Q: The target is a GAF domain-containing protein. What are the sequences?

A: Target: MTQENFARFDHDLAAAQTPDEAYGAMDKLVRDTVGVNLFTIMTMDLHAMQARRIFTSDEEKYPVTGTKEITKDSWYNHVVTEEKTFVANTLEDIAKVFPDANLVGSMGLGSVVNIPVRENGTLIATVNISDAEHHYTPERVAFCETELSDPAARTIQRAAELQG

Starting minibinder: MSINEELDEINEELAEIQIKLVKEGFSDRRDAKEMLKYLRRQRKKLRKIKDANEKAKKLLIQIELAIEELEEYLESRRRRNGGGGSSTRFLG

In silico complex, binder last:
């Protein structure tokens, strides 16, 4: 049940011994609440304008990478400047924004939510979740915004503590 | 070859390029430059027919995004003498 899922998350996060164990706890929480077929975490350093995928549920297709430049495009304005959750629920809408639609489609994906994670008012990461078309209904998006944003921030904080 | 078959072949090549962009798997700078040249030729062709072909219109959007990523990748490698990544906004 949802209450059991959050209790398990709290336990797993406290027991984590590595950053990946902390990220994995968040992956499982998302999977057990709103569902996810591709889970990644992208850190955002807005001073350096650099981002990095630091965790992935699919290393073969979306591996952890080195640092990449952040582009100030329409997605940036939506998520970073306006501090909004980004949602797309069809492969067609994904293809208007992201350059990797064939890879996305080949995985059976067609919806995405990019959950901004803030620390002291500053965007520090996104938790990125994807599933089949139309999976992230308004109810699931609202759940992400109201129930998953704080756990995501706690996950990033815990992982930073474990980094040493 | 029919226009639909040609569009399918372009899309297959684009899909391989997208994988390389996501994984940073270009073998070298020449490989990335050849893909950029290919995509620019296809962009020119698709721009001529996009108003009459919905499949071409959708494919063109993806090609424009991939060209932007390749241009950033190549510019980043030149500045770092062979280092650097692509620009940042993939699905995951």
């Amino acid at each position: 049940m949802t209450q059991e899922n959050f209790a398990r998350f709290d336990h797993d996060l406290a027991a984590a011994q590595t950053p990946d164990e902390a990220y994995g706890a968040m992956d499982k929480l998302v999977r057990d609440t709103v569902g996810v077929n591709l889970f990644t975490i992208m850190t955002m350093d807005l001073h350096a304008m650099q981002a990095r995928r630091i965790f992935t549920s699919d290393e073969e297709k979306y591996p952890v990478t080195g640092t990449k430049e952040i582009t100030k495009d329409s997605w940036y304005n939506h998520v970073v400047t306006e501090e909004k959750t980004f949602v797309a629920n069809t492969l067609e809408d994904i293809a208007k924004v992201f350059p990797d639609a064939n890879l996305v489609g080949s995985m059976g994906l067609g919806s995405v939510v990019n959950i901004p994670v803030r620390e002291n008012g500053t965007l520090i990461a996104t938790v990125n979740i994807s599933d089949a078309e139309h999976h992230y209904t308004p109810e699931r998006v609202a759940f992400c915004e109201t129930e998953l944003s704080d756990p995501a921030a706690r996950t990033i904080q815990r992982a930073a503590e474990l980094q040493g | 070859m029919s226009i639909n078959e040609e569009l399918d072949e372009i899309n297959e090549e684009l899909a391989e390029i997208q994988i390389k962009l996501v994984k940073e798997g270009f073998s070298d700078r020449r490989d990335a430059k050849e893909m950029l040249k290919y995509l620019r030729r296809q962009r020119k062709k698709l721009r001529k027919i996009k108003d009459a072909n919905e499949k071409a219109k959708k494919l063109l959007i993806q090609i424009e995004l991939a060209i932007e990523e390749l241009e950033e990748y190549l510019e980043s490698r030149r500045r770092r003498n062979g280092g650097g990544g692509s620009s940042t906004r993939f699905l995951g």

All structures and binding effects here are computed, and none is measured experimentally.

Q: What happens when the binder changes glutamate 69 to glutamine and leucine 91 to histidine?

A: Predicted binding is greatly reduced, so the start remains the parent sequence. Binder residue 69 touches target Pro99 either way. The binder's Leu91, in its tail, sits among target Ile94, Phe98, Val104 and Val112. Histidine loses Ile94 and hydrogen-bonds to target Ser130, but its polar ring may suit this greasy pocket poorly.

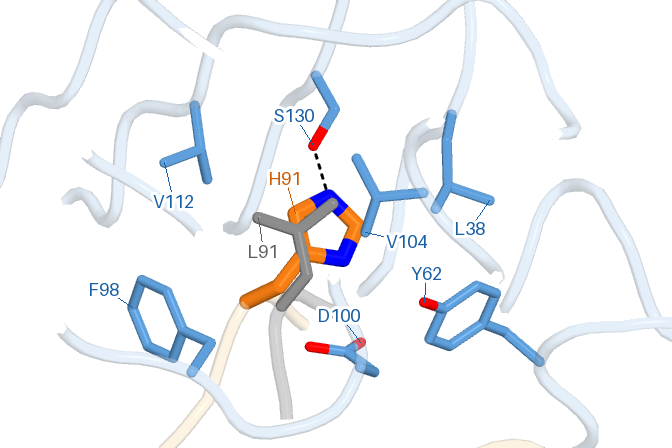
Binder leucine 91 to histidine near target Phe98, Val104 and Ser130, with the old side chain gray, the new one orange and target residues blue. Throughout, dashed lines are the polar contacts of just the one model drawn; the text goes by what most predictions agree on, which may be fewer bonds.

Q: What about glutamine 18 to methionine, lysine 58 to valine and leucine 65 to phenylalanine?

A: This mutant's predicted binding is sharply reduced, and it cannot be placed reliably on the target. In the parent sequence, Gln18 on helix 1 hydrogen-bonds to target Pro99 and Asn102. On helix 3, Lys58 pairs with target Glu92, and Leu65 lies against target residues 97 to 99. Losing the polar bonds could matter, but no single cause can be assigned.

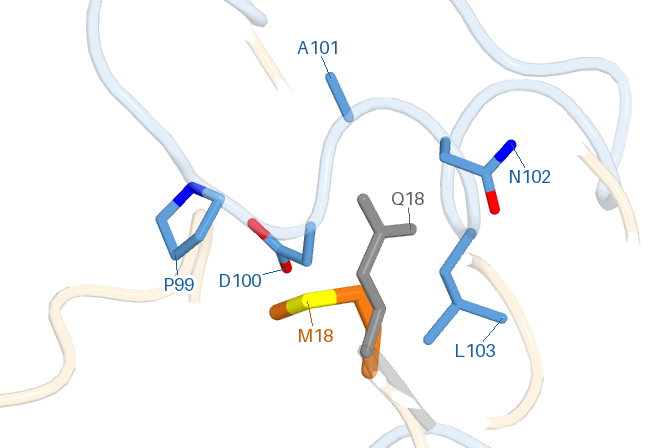
Binder glutamine 18 to methionine, with target Pro99, Asp100 and Asn102.

Q: And alanine 15 to valine, isoleucine 19 to serine and threonine 88 to asparagine?

A: Predicted binding is improved, and this becomes the parent sequence. On helix 1, Val15 reaches beyond target Asn102 to Leu103 and Ser106, and that extra packing plausibly helps. Residue 19 only grazes target Leu103 in either form. In the tail, Asn88 gives up threonine's packing and its backbone bond to target Glu69.

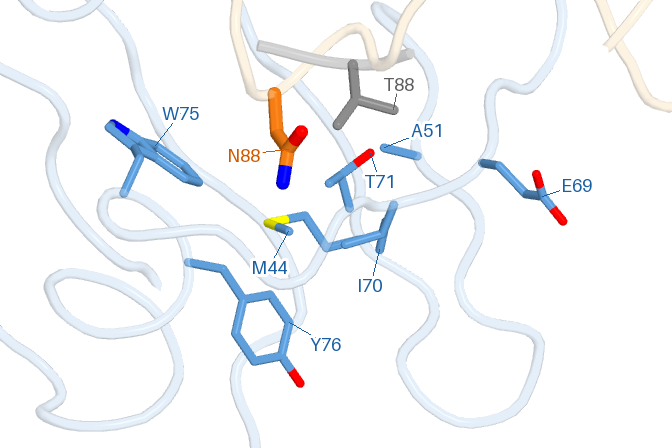
Binder threonine 88 to asparagine, with target Ala51, Glu69 and Ile70.

Q: How do glutamine 62 to phenylalanine and glycine 92 to leucine fare?

A: They leave predicted binding much reduced and are dropped. Gln62, on helix 3, hydrogen-bonds to the target backbone at Ala95, Phe98 and Ala101, which a phenyl ring cannot do. At the binder's tip, Leu92 adds packing on target Leu38, Tyr62 and Val112 but loses a backbone bond to Thr40. Either loss could contribute.

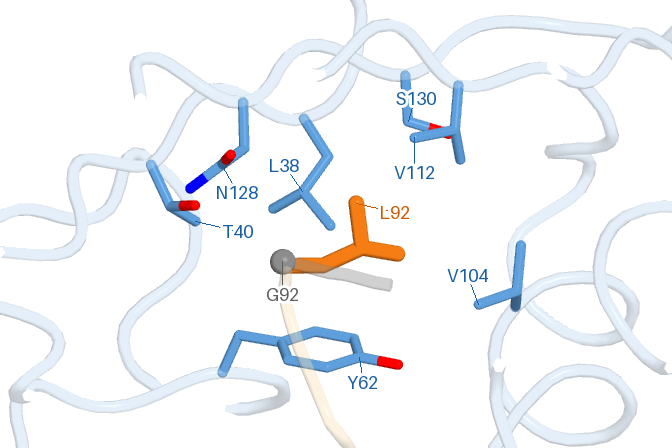
Binder glycine 92 to leucine, with target Leu38, Thr40 and Val112.

Q: What of glutamate 24 to aspartate with phenylalanine 90 to leucine?

A: Predicted binding is essentially unchanged, so the parent sequence stays. Asp24, in the loop after helix 1, still touches target Lys68, and Leu90 still covers target Pro99 and Asp100. An aromatic ring seems unnecessary for that contact.

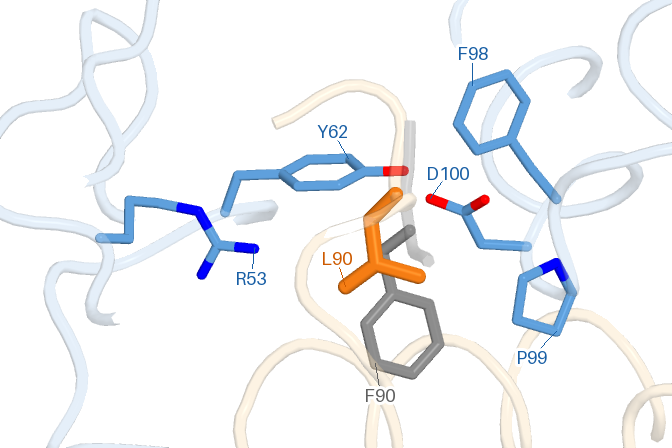
Binder phenylalanine 90 to leucine, with target Pro99 and Asp100.

Q: Suppose the mutant has glutamate 24 to isoleucine, glutamate 69 to methionine and glycine 92 to lysine?

A: Again predicted binding is about unchanged, and nothing carries forward. Ile24 lets go of target Lys68, while Met69 stays on target Pro99. Lys92 keeps glycine's backbone bonds to target Thr40 and Arg53 and lies along Met42, Trp75 and Asn128, so the tip apparently has room for a flexible side chain.

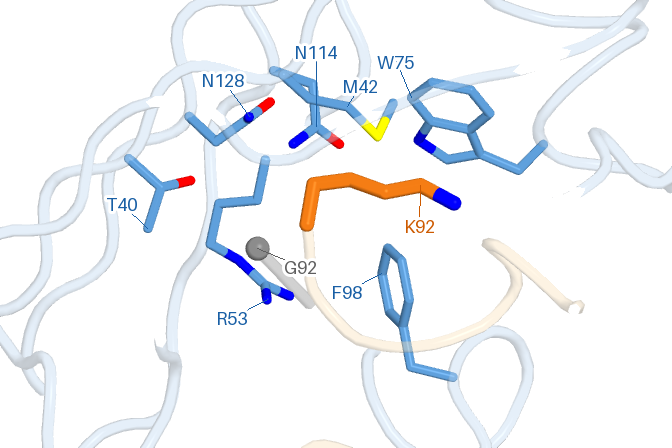
Binder glycine 92 to lysine, with target Met42, Trp75 and Asn128.

Q: What do lysine 23 to glycine and lysine 58 to phenylalanine do?

A: The pair gives improved predicted binding and forms the new parent sequence. Gly23 trades lysine's contacts with target Glu60 and Pro63 for a backbone bond to Lys68. Binder Leu21 and Val22 gain backbone bonds too, perhaps because glycine lets the loop settle. Phe58 packs against target Leu91 and Ala95, where the lysine no longer had a stable partner. Both substitutions may help.

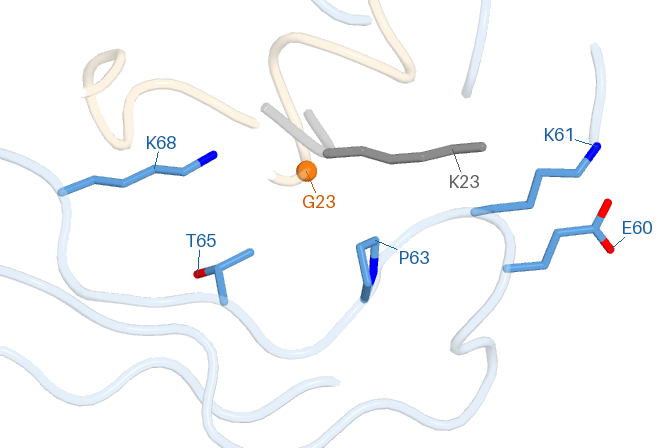
Binder lysine 23 to glycine, with target Glu60, Pro63 and Lys68.

Q: How about arginine 80 to lysine and leucine 91 to isoleucine?

A: With predicted binding practically unchanged, the parent sequence is kept. Lys80, on helix 3, loses arginine's salt bridge to target Glu69. Ile91 exchanges target Ile94 and Val112 for Tyr62 and Asp100 while staying against Phe98 and Val104. The pocket seems to accept another hydrophobic residue of equal size.

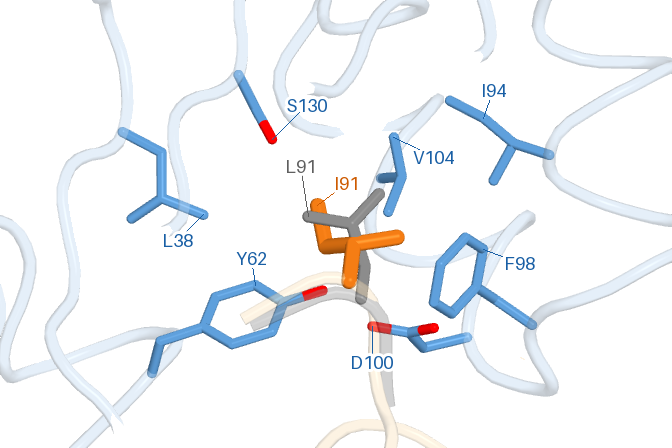
Binder leucine 91 to isoleucine, with target Tyr62, Phe98 and Val104.

Q: And asparagine 11 to leucine with glutamate 69 to lysine?

A: Predicted binding is reduced, and both are discarded. Leu11, on helix 1, touches target Asn102 but cannot make asparagine's hydrogen bond to it, a possible cost. Lys69 remains on target Pro99, so its contacts reveal little about the charge reversal.

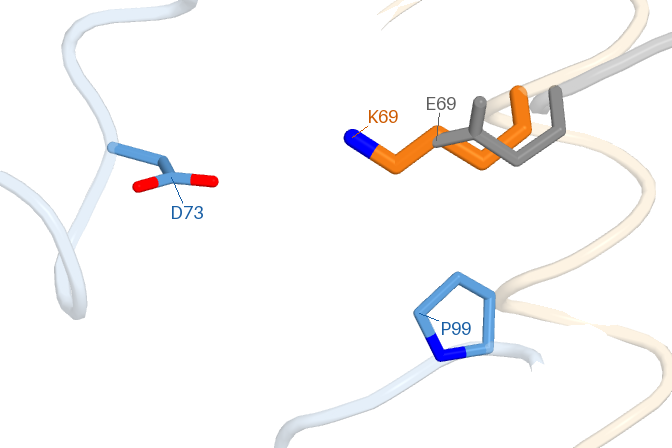
Binder glutamate 69 to lysine, with target Asp73 and Pro99.

Q: What comes of leucine 14 to glutamine, glutamine 62 to isoleucine and leucine 91 to glutamine?

A: The parent sequence stays, because predicted binding is strongly reduced. On helix 1, residue 14 swaps packing on target Asn102 for a hydrogen bond to the Pro99 backbone. Ile62 forfeits glutamine's bonds to the target backbone, and Gln91 loses leucine's packing in the pocket. Two likely anchors are disturbed together.

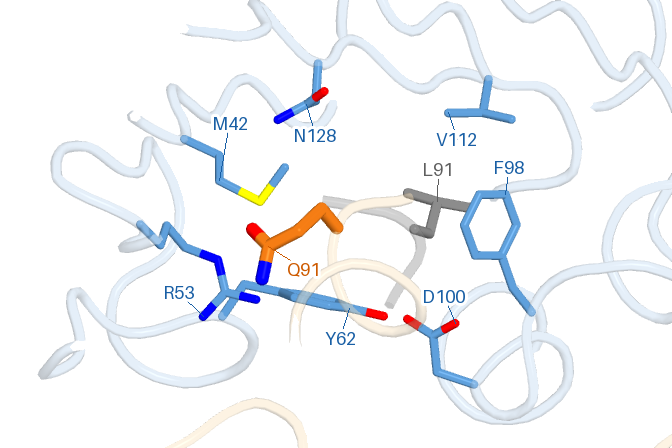
Binder leucine 91 to glutamine, with target Phe98, Asp100 and Val112.

Q: What about valine 15 to alanine and asparagine 88 to glutamine?

A: Here predicted binding is reduced, so neither is kept. Ala15 no longer reaches target Leu103 or Ser106, which supports a role for valine's bulk. Asn88 by now touches target Ala51 and Ile70 and bonds to the Glu69 backbone. Gln88 keeps that bond but trades Ile70 for Met42 and Lys68, a shift that could also matter.

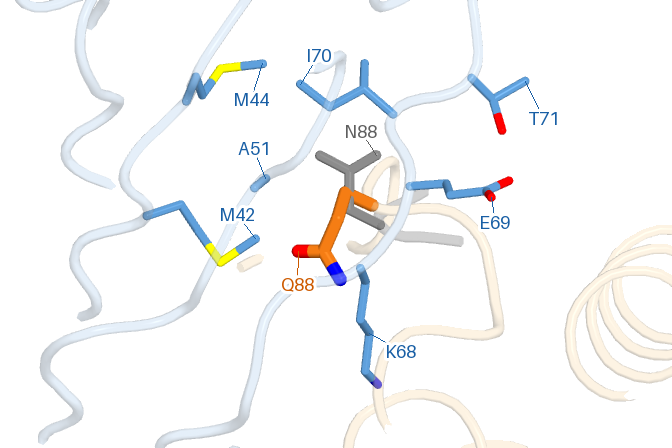
Binder asparagine 88 to glutamine, with target Met42, Ala51 and Lys68.

Q: And valine 15 to glycine, phenylalanine 90 to valine and leucine 91 to glutamate?

A: Predicted binding is heavily reduced, and the mutant is set aside. Gly15 scarcely meets target Asn102, and Val90 loses target Pro99. Glu91 leaves the hydrophobic contacts of leucine for target Met42 and a salt bridge with Arg53. That ion pair apparently cannot offset so much lost packing.

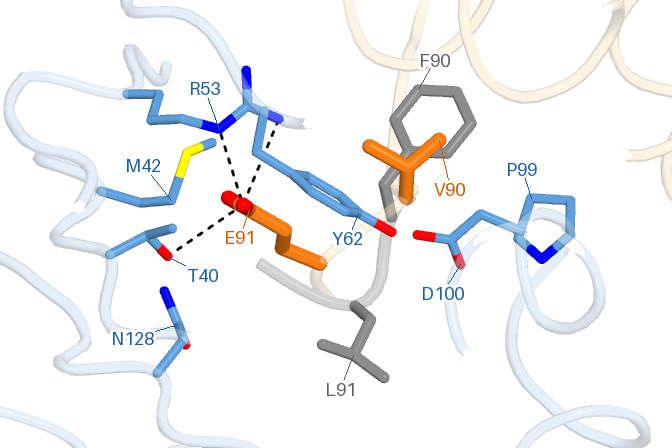
Binder leucine 91 to glutamate and phenylalanine 90 to valine, with target Met42, Arg53 and Pro99.

Q: How does glycine 23 to methionine with leucine 65 to valine compare?

A: Its predicted binding is greatly reduced relative to the parent sequence, which remains. Met23 touches target Pro63, but backbone bonds from binder residues 21 to 23 to target Lys68 and Arg53 are partly lost, consistent with this loop favoring glycine. Val65 still touches target Pro99, though valine is generally less suited to helices.

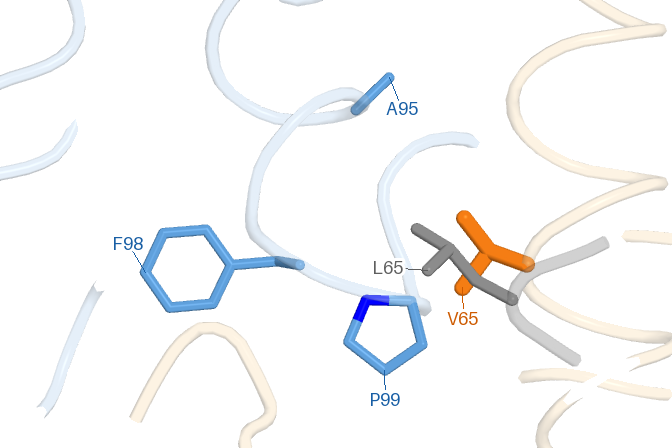
Binder leucine 65 to valine, with target Ala95, Phe98 and Pro99.

Q: What happens with valine 22 to arginine and leucine 91 to valine?

A: Neither carries forward, as predicted binding is steeply reduced. At the end of helix 1, Arg22 keeps its backbone bonds and adds one to target Lys61, but loses valine's packing on Asp100 and Leu103. The shorter Val91 misses target Ile94. Binder residues 14 and 15 also lose contacts, suggesting that helix 1 is displaced.

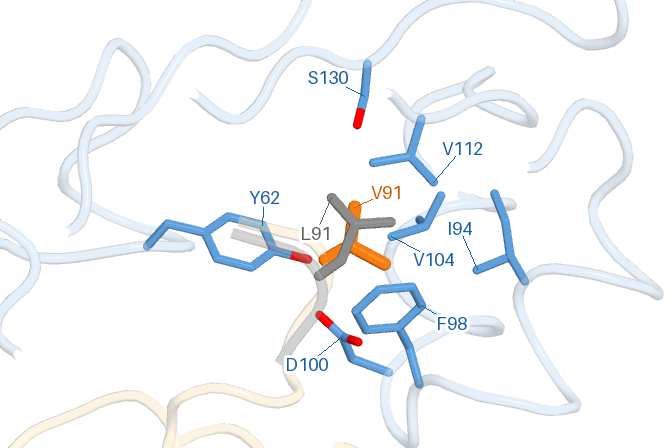
Binder leucine 91 to valine, with target Ile94, Phe98 and Val104.

Q: And leucine 14 to phenylalanine with leucine 65 to tyrosine?

A: Predicted binding is much reduced, leaving the parent sequence in place. Phe14 still meets target Asn102, and Tyr65 stays on target Pro99 while adding a bond to the Lys96 backbone. Binder Gln18 and Glu69 both lose their packing on target Pro99, so the rings may crowd their neighbors.

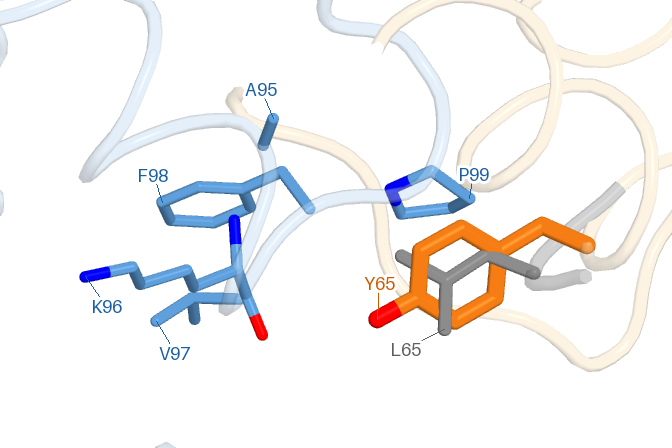
Binder leucine 65 to tyrosine, with target Lys96 and Pro99.

Q: What about glutamine 18 to leucine and leucine 91 to glutamine?

A: This mutant shows reduced predicted binding and is not retained. Leu18 touches target Asp100 and Leu103 but loses every hydrogen bond to Pro99, Asn102 and Leu103. Gln91 stays in the pocket this time and bonds to target Ser130, but misses Ile94. Each position probably prefers its original polarity.

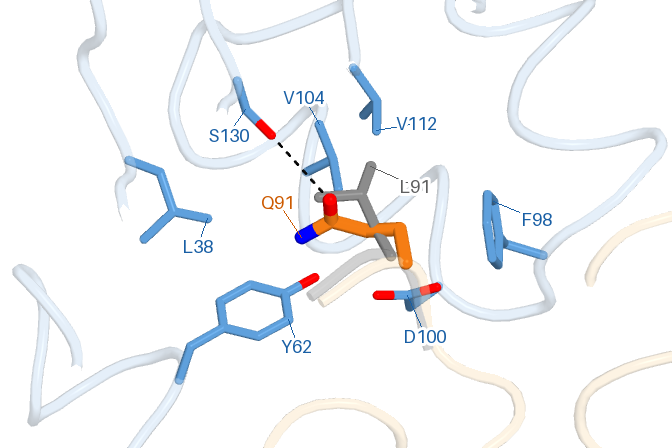
Binder leucine 91 to glutamine, with target Phe98, Val112 and Ser130.

Q: What do glutamate 72 to phenylalanine and serine 86 to glycine do?

A: Predicted binding is improved, making this the parent sequence. On helix 3, Glu72 only brushes target Thr71, whereas Phe72 rests on target Glu69 and Thr71. In the tail, Gly86 replaces a glancing contact with a backbone bond to target Glu69, which binder Ser76 now also hydrogen-bonds. Added packing and tail flexibility may both contribute.

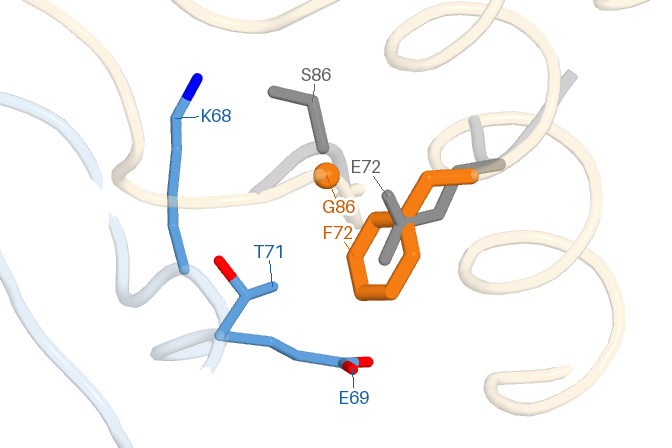
Binder serine 86 to glycine and glutamate 72 to phenylalanine, with target Lys68, Glu69 and Thr71.

Q: Which design is best overall?

A: That last mutant, whose predicted binding is greatly improved over the start, with a confidently modelled interface. It carries Val15, Ser19, Gly23, Phe58, Phe72, Gly86 and Asn88.

Its sequence is: MSINEELDEINEELVEIQSKLVGEGFSDRRDAKEMLKYLRRQRKKLRKIKDANEKAKFLLIQIELAIEELEFYLESRRRRNGGGGGSNRFLG

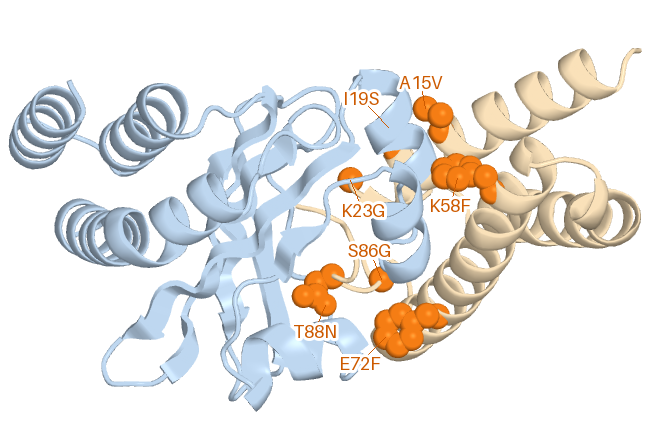
The final complex, with the target pale blue, the binder pale orange and side chains that differ from the start as orange spheres.

Q: What does this target want from a binder?

A: Every mutant combines substitutions, so individual preferences are inferences. The predictions favor leucine or isoleucine at binder position 91, in the pocket by target Phe98 and Val104. They favor glutamines at binder positions 18 and 62, hydrogen-bonding to the target backbone between Ala95 and Leu103, with Asn11 bonding to target Asn102.

Around these, the binder does best with Val15 and Val22 against target Leu103, leucines at 14 and 65, and phenylalanines at 58 and 72. Glycines at 23 and 86 accompany backbone bonds to target Lys68 and Glu69. Binder position 24 appears tolerant, and 90 accepts leucine.

The predictions argue against polar or charged residues at binder position 91, hydrophobic replacements for the two glutamines, shrinking 15, enlarging 22 or 23, and aromatic rings at 65.